The binder covered a patch of the DUF4430 domain-containing protein from Absicoccus where several strands meet neighbouring loops, a surface mixing aromatic rings with acidic and basic side chains. Two helices of the 79-residue minibinder, its second and third, lay against it. All structures and binding effects here came from computation, not experiment.

Target sequence: MLNAKAESTAYKVITQDDIDVQTATVTNNGITIKLWKSGHVVNANIRQSGTVSKSGYNSGLATIPEGFRPIEQQLIYYTGIAGSSANGNGKWYIDTDGSVGDFSNTTGSIERNASATWITN

Starting binder: SDVDVDAMSIAELKAYAFEMLRRYVEVKGGVGEFERDMFAVIENVGAMTPAEQRDQLKEIVASLAKYIRRAEAKRRAAQ

A model of the two together, with the target as the first chain:
Amino acid sequence: MLNAKAESTAYKVITQDDIDVQTATVTNNGITIKLWKSGHVVNANIRQSGTVSKSGYNSGLATIPEGFRPIEQQLIYYTGIAGSSANGNGKWYIDTDGSVGDFSNTTGSIERNASATWITN
Amino acid sequence: SDVDVDAMSIAELKAYAFEMLRRYVEVKGGVGEFERDMFAVIENVGAMTPAEQRDQLKEIVASLAKYIRRAEAKRRAAQ
């Protein structure tokens, strides 16, 4: 009884370290990924600019650093923008080993932007 | 693996990519959106030039080889 009662009234104090935000930025192949991590939650801002190399599957665009990698593959949809108009659709794949690829249905000079949230270890 | 993808014709490489995709689905236990996307690219690769077809199929095969190896390792660790 006493041990059970003592355990039921115990508290865990949340410290600054428990809520600190870790950050990282990855830049490669015209893609920029900004990462904010608090606890096991990662928020990402992904931007890719310039001439799209090809439609279809592209691998090896970037690598998410350890500590920020999702526990399951993430699919992050985007609409491409050329000037002031939407131009094409696609998605980024972010794999558990941090590999970043995409699947695009168009080519040309477009901007691609998205935000995403995922769980990390 | 001792498979030499550079020695394959495009038709052989396309068939190999489909087999690798089937094997990945089998090892991981299901079909997700990535697998459906890869199936569509492989199926429709003929719309590209021959050089583009080869490059696309090799890229897919390389990614699938990595994913299969990791899925197999994950299954072994879960035993």
């Amino acid at each position: 009884m006493l041990n059970a009662k003592a355990e039921s009234t115990a508290y865990k104090v949340i410290t600054q370290d428990d809520i600190d935000v870790q950050t990282a930025t990855v830049t490669n192949n015209g893609i920029t990924i900004k990462l904010w991590k608090s606890g096991h939650v990662v928020n990402a801002n992904i931007r890719q600019s310039g001439t799209v190399s090809k439609s279809g599957y592209n691998s090896g665009l970037a690598t998410i650093p350890e500590g920020f990698r999702p526990i399951e593959q993430q699919l992050i949809y985007y609409t491409g923008i050329a000037g002031s108009s939407a131009n094409g659709n696609g998605k980024w794949y972010i794999d558990t080993d941090g590999s970043v690829g995409d699947f695009s249905n168009t080519t040309g000079s477009i901007e691609r932007n998205a935000s995403a949230t995922w769980i990390t270890n | 693996s001792d498979v030499d993808v550079d020695a394959m014709s495009i038709a052989e490489l396309k068939a190999y990519a489909f087999e690798m995709l089937r094997r990945y689905v089998e090892v991981k236990g299901g079909v997700g959106e990535f697998e459906r996307d890869m199936f569509a690219v492989i199926e429709n690769v003929g719309a590209m030039t021959p050089a583009e077809q080869r490059d696309q199929l090799k890229e897919i095969v390389a990614s699938l080889a990595k994913y299969i190896r990791r899925a197999e390792a994950k299954r072994r660790a879960a035993q």

## Glutamine at 70

On this prediction, p.Arg70Gln would make binding stronger. In the binder's third helix, Arg70 had formed salt bridges with the target's Asp95 and Asp97. Glutamine kept only a hydrogen bond to Asp97, while the binder's Tyr67 gained one to Asp95. Perhaps the smaller side chain let its neighbours settle better. This variant became the working design.

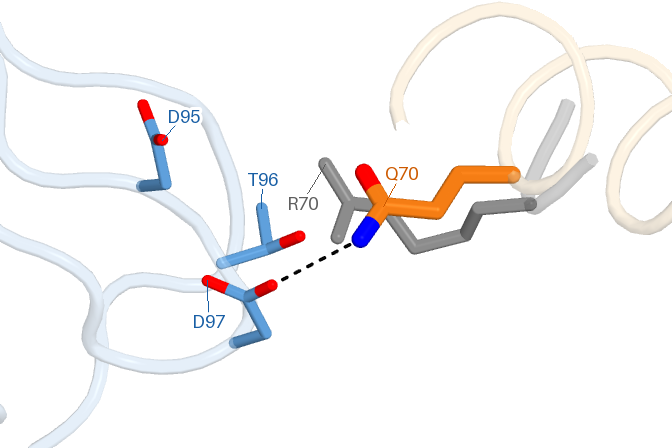
The p.Arg70Gln edit, old side chain gray and new orange, with target Asp95, Thr96 and Asp97 in blue. Here and below, any dashes link polar atoms that lie close in one sampled model; a bond that most other predictions lack is treated as absent in the text.

## Serine at 59

I read p.Glu59Ser as a loss for predicted binding. From the third helix, Glu59 had gripped a target loop, pairing with Lys54, packing against Tyr57, Asn58 and Ser59, and hydrogen bonding to that serine's side chain and backbone. The replacement, short and uncharged, reached only Tyr57.

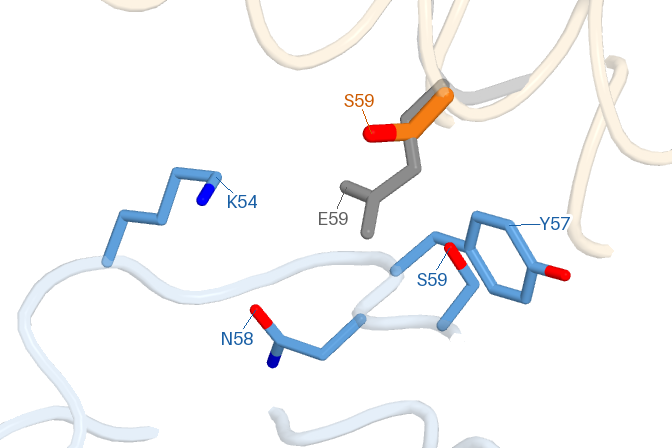
The p.Glu59Ser edit beside target Lys54, Tyr57, Asn58 and Ser59.

## Asparagine at 66

With p.Lys66Asn, the modelled binder was likely far looser than the working design. Lys66, also in the third helix, had bridged the target's Asp95 and Asp97 and hydrogen bonded to its Ser99. Asparagine managed one hydrogen bond, to Asp97. A new bond from binder Gln70 to target Thr96 apparently could not compensate for losing the positive charge.

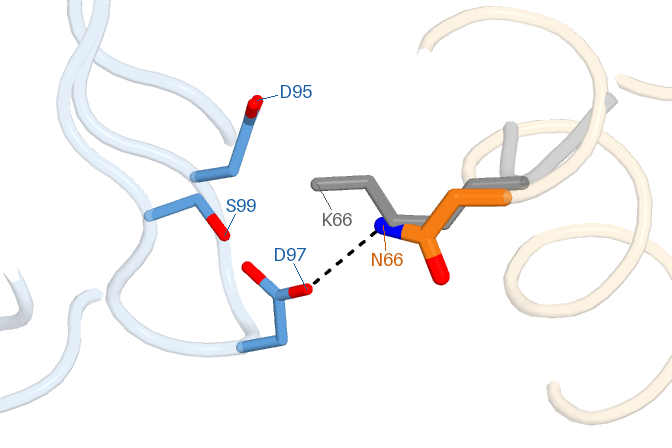
The p.Lys66Asn edit with target Asp95, Asp97 and Ser99.

## Glycine at 59

By this prediction, p.Glu59Gly would weaken binding greatly. Glutamate's whole network with the target loop vanished, leaving a glancing contact with Tyr57. Glycine also favors helices poorly, which may explain why it fared worse than serine.

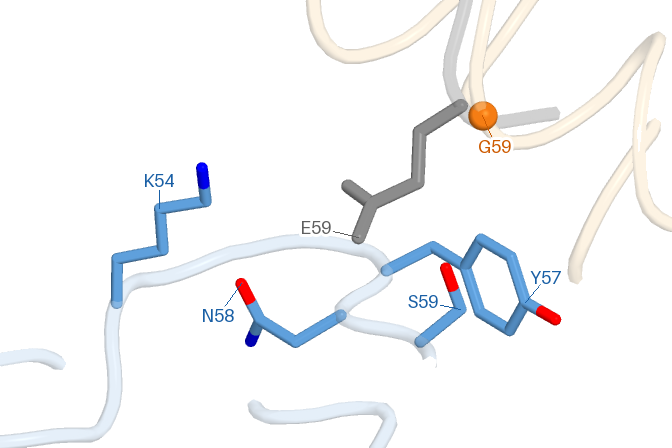
The p.Glu59Gly edit against target Lys54, Tyr57, Asn58 and Ser59.

## Tyrosine at 34

As I see it, p.Phe34Tyr was a large loss for computed binding. Phe34, in the binder's second helix, had rested on the target's Tyr57, Gln73 and Tyr93. Tyrosine kept both aromatic partners but lost Gln73. That seems too little to explain the drop; possibly the hydroxyl was buried without a partner.

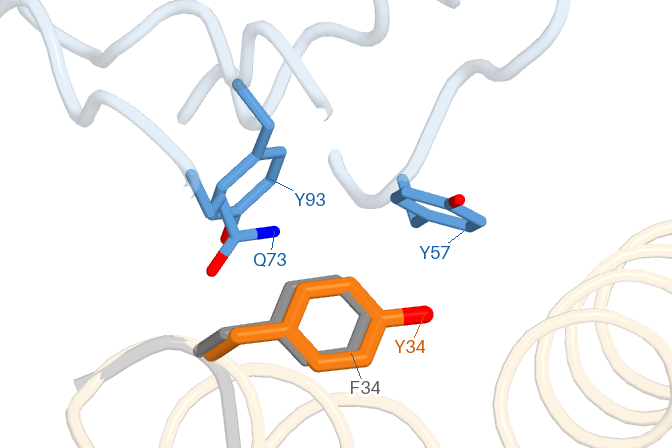
The p.Phe34Tyr edit among target Tyr57, Gln73 and Tyr93.

## Leucine at 33

The p.Glu33Leu variant was predicted to hold more loosely than the working design. In the second helix, Glu33 had packed against the target's Leu75 and Tyr77, hydrogen bonded to Tyr77 and formed a salt bridge with Lys91. Leucine, with no polar tip, retained only the Leu75 contact.

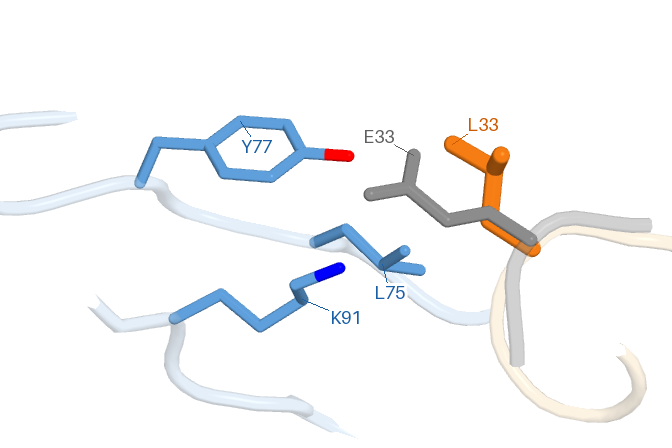
The p.Glu33Leu edit near target Leu75, Tyr77 and Lys91.

## Asparagine at 33

On this prediction, p.Glu33Asn would make binding weaker. Although polar, asparagine likewise touched only the target's Leu75, giving up Tyr77 and Lys91. Both replacements suggested that the position needed glutamate's reach, its charge, or both.

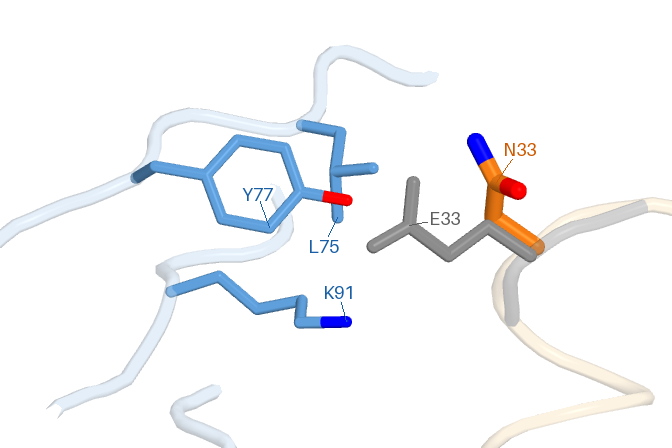
The p.Glu33Asn edit with target Leu75, Tyr77 and Lys91.

## Lysine at 37

To my eye, p.Asp37Lys was a major loss for predicted binding. Asp37, a turn along the second helix, had paired with the target's Lys91, hydrogen bonded to Tyr93 and packed against Phe103. The variant could not be placed reliably, so its contacts were unknown. A long positive side chain facing Lys91 plausibly brought both repulsion and crowding.

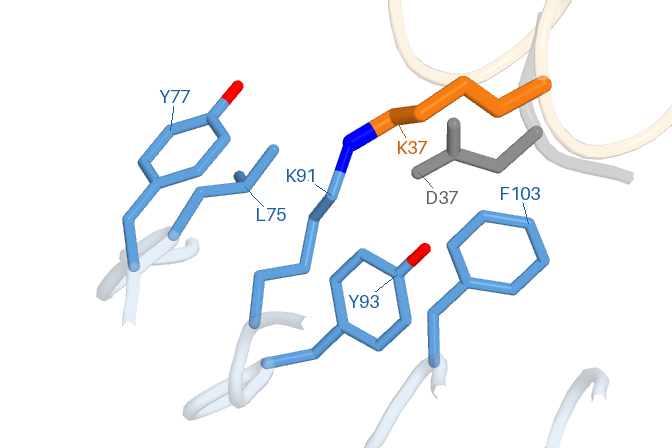
The p.Asp37Lys variant laid onto the earlier design's pose, with target Leu75, Tyr77, Lys91, Tyr93 and Phe103.

## Glutamate at 70

With p.Gln70Glu, the computed grip was likely looser than the working design's. Glutamine's hydrogen bond to the target's Asp97 gave way to two negative charges close together. The side chains are nearly the same shape, so repulsion was the probable cause.

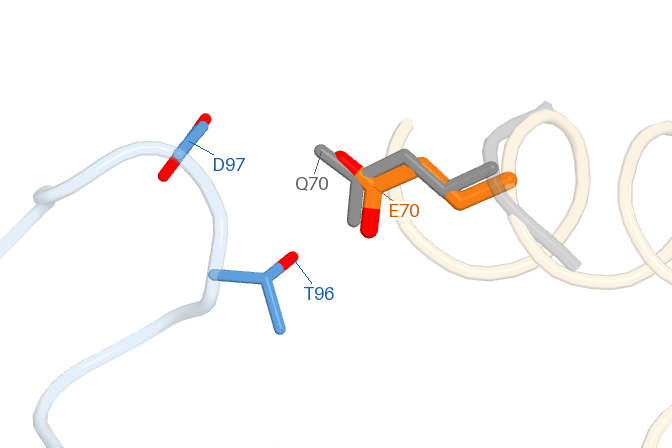
The p.Gln70Glu edit beside target Thr96 and Asp97.

## Tryptophan at 67

By this prediction, p.Tyr67Trp would leave binding about the same. Like tyrosine, tryptophan packed against the target's Asp95 and hydrogen bonded to it from the third helix, and it also reached Tyr57 and Tyr93. Binder Phe34 and Met38 picked up target Phe103, and Val41 picked up Gly56. However, Phe34 lost Tyr57, Glu59 lost Asn58, and Asp37 lost its bond to Tyr93. The trades seemingly cancelled, and Tyr67 stayed.

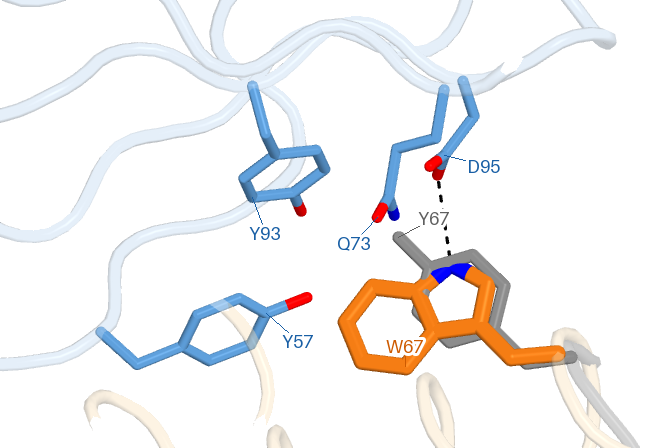
The p.Tyr67Trp edit among target Tyr57, Gln73, Tyr93 and Asp95.

## Asparagine at 59

I took p.Glu59Asn as a loss for modelled binding. Asparagine touched only the target's Tyr57, with neither the Lys54 salt bridge nor the bonds to target Ser59, although binder Gln56 gained a contact with Gly56. As with serine and glycine, missing length and charge seemed responsible.

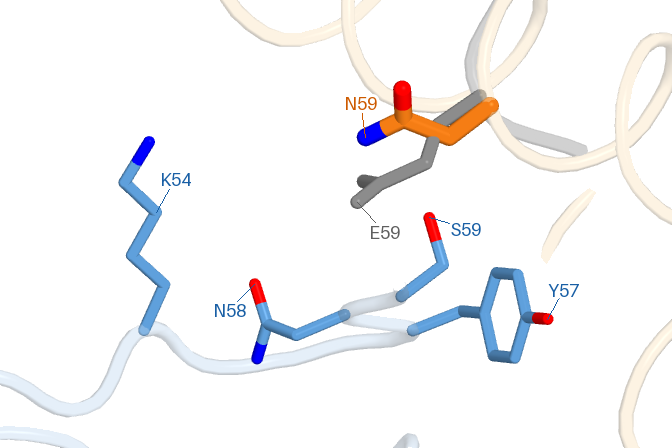
The p.Glu59Asn edit facing target Lys54, Tyr57, Asn58 and Ser59.

## Aspartate at 63

The p.Ser63Asp variant was predicted to bind more tightly than the working design, and replaced it. Both residues, in the third helix, packed against the target's Tyr57 and hydrogen bonded to it; a carboxylate may accept that bond more strongly. Binder Phe34 and Met38 gained target Phe103 and Val41 gained Gly56, while Asp37 lost its Tyr93 bond and Glu59 lost Asn58. Similar shifts had accompanied tryptophan at 67 without benefit, so they did not clearly explain the gain.

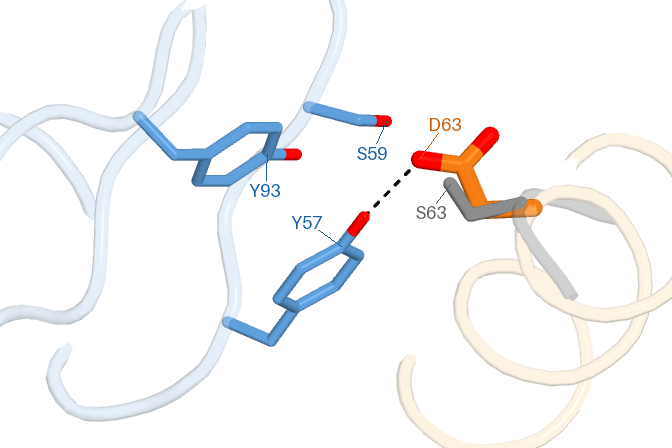
The p.Ser63Asp edit with target Tyr57, Ser59 and Tyr93.

## Serine at 37

On this prediction, p.Asp37Ser would strengthen binding. Serine exchanged the salt bridge to the target's Lys91 for a hydrogen bond and still packed against Phe103, while binder Glu33 lost its packing with Tyr77. The contacts alone did not account for the gain, though a small neutral group may be cheaper to bury beside a ring. The edit joined the working design.

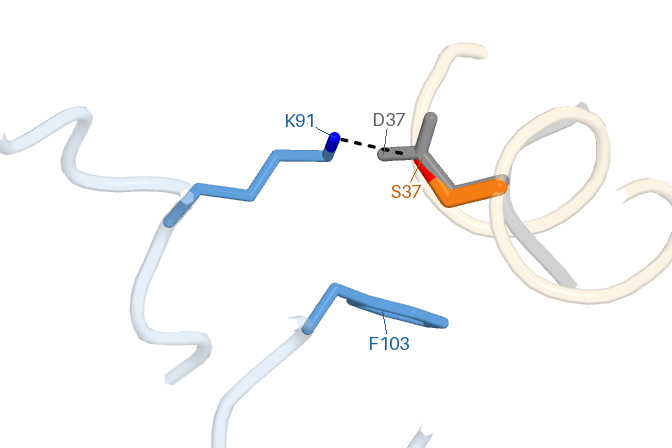
The p.Asp37Ser edit beside target Lys91 and Phe103.

## Methionine at 34

As I see it, p.Phe34Met was a loss for predicted binding. By now Phe34 touched the target's Tyr57, Gln73, Leu75, Tyr93 and Phe103, and methionine kept all but Tyr57. Binder Asp63 gained a hydrogen bond to Tyr93, but Lys66 lost its bond to Ser99 and Glu33 its packing against Lys91. A flexible chain probably filled this aromatic site less well than a flat ring.

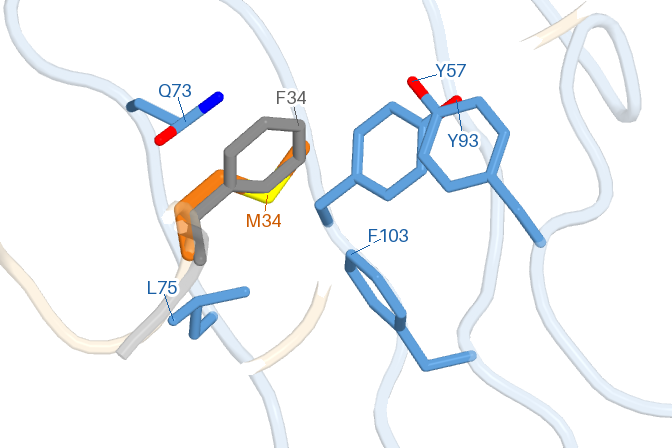
The p.Phe34Met edit among target Tyr57, Gln73, Leu75, Tyr93 and Phe103.

## Phenylalanine at 56

With p.Gln56Phe, the modelled binder was likely much looser than the working design. From the third helix, Gln56 had lain against the target's Tyr57 and hydrogen bonded to its backbone. No dependable pose emerged for the variant, but phenylalanine cannot make that bond and may have been too bulky beside the loop.

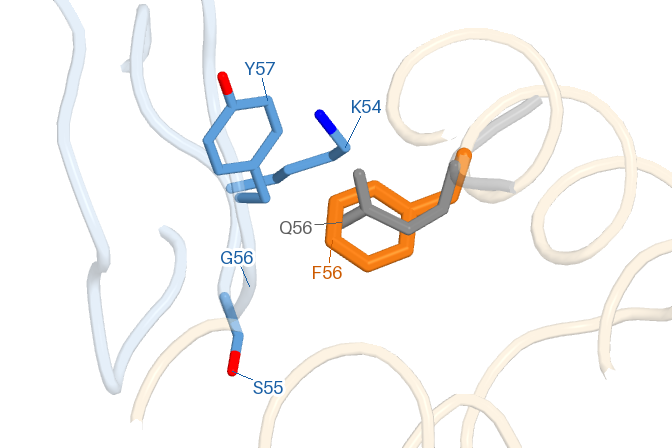
The p.Gln56Phe variant laid onto the earlier design's pose, with target Lys54, Ser55, Gly56 and Tyr57.

## Histidine at 67

By this prediction, p.Tyr67His would make binding weaker. Histidine preserved both the packing and the hydrogen bond with the target's Asp95. Binder Phe34 lost target Leu75, while Glu33 regained Tyr77 and Asp63 bonded to Tyr93. These contacts offered no clear explanation, though tryptophan's earlier tolerance hinted that a larger ring suited the position.

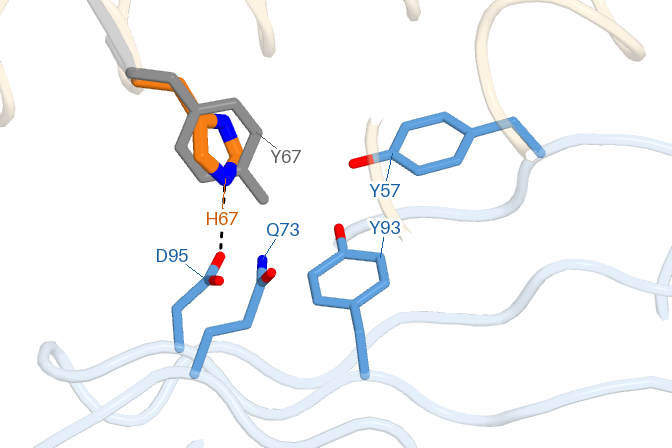
The p.Tyr67His edit near target Tyr57, Gln73, Tyr93 and Asp95.

## Proline at 34

I read p.Phe34Pro as a heavy loss for computed binding. Proline kept the target's Gln73 and Leu75 but none of phenylalanine's aromatic partners, Tyr57, Tyr93 and Phe103. Binder Val41 also lost Phe103 and Glu33 its packing against Lys91, though Asp63 bonded to Tyr93. Besides leaving a gap, proline may have distorted the helix.

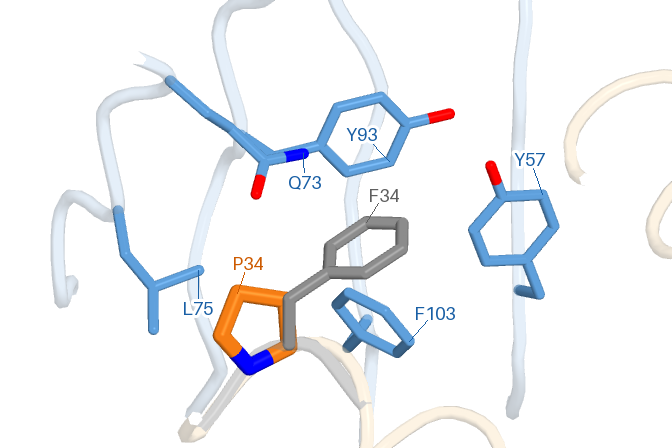
The p.Phe34Pro edit with target Tyr57, Gln73, Leu75, Tyr93 and Phe103.

## Tyrosine at 41

The p.Val41Tyr variant was predicted to be far looser than the working design. Val41, in the second helix, had fitted against the target's Gly56 and Phe103. Tyrosine kept Gly56 but exchanged Phe103 for Tyr57. Binder Glu33 lost its salt bridge and packing with Lys91, and Lys66 its bond to Ser99, suggesting that the ring had nudged the binder out of position.

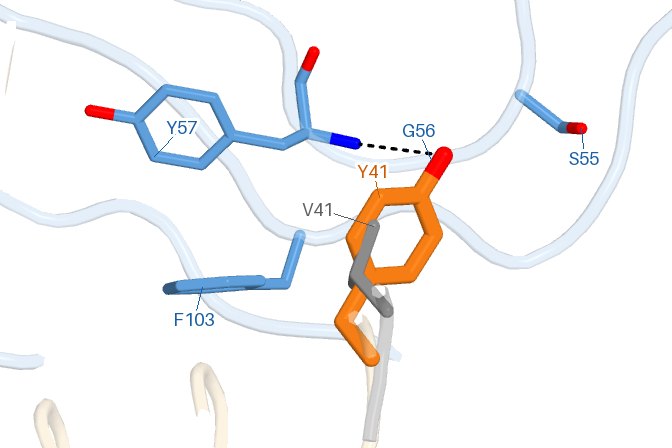
The p.Val41Tyr edit beside target Ser55, Gly56, Tyr57 and Phe103.

## What the target wants

The best design carried p.Asp37Ser + p.Ser63Asp + p.Arg70Gln. It had a confidently modelled interface and was predicted to bind far better than the start.

Final binder: SDVDVDAMSIAELKAYAFEMLRRYVEVKGGVGEFERSMFAVIENVGAMTPAEQRDQLKEIVADLAKYIRQAEAKRRAAQ

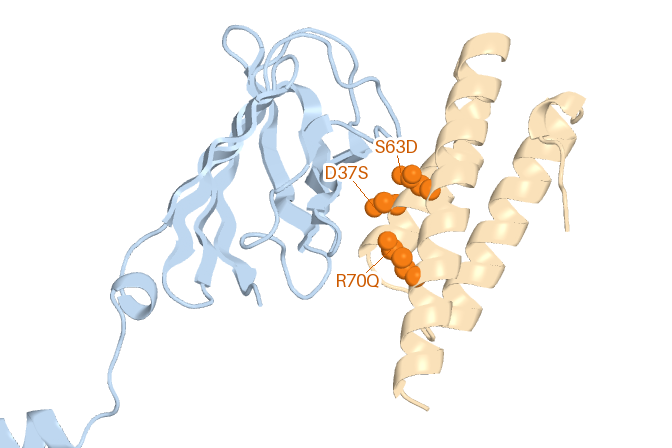
The final complex, target pale blue and binder pale orange, with side chains that differ from the start as orange spheres.

The predictions favored a close-fitting hydrophobic centre: binder Phe34 among the target's Tyr57, Tyr93 and Phe103, with a compact valine at 41. Binder Met38 and Ile60, never varied, also packed against Tyr57. Around that tyrosine, glutamine at 56 and aspartate at 63 supplied hydrogen bonds.

They also favored long charged side chains at three binder positions: Glu33 for the target's Lys91, Glu59 for its Lys54 loop, and Lys66 for Asp95 and Asp97. Not every salt bridge paid, however, since neutral serine at 37 and glutamine at 70 outperformed charged residues. Position 67 suited tyrosine or tryptophan better than histidine.

On these predictions, a binder should avoid like charges facing the target's Lys91 or Asp97, bulky rings at 41 or 56, shorter neutral residues at 33, 59 or 66, and replacing Phe34, even with tyrosine.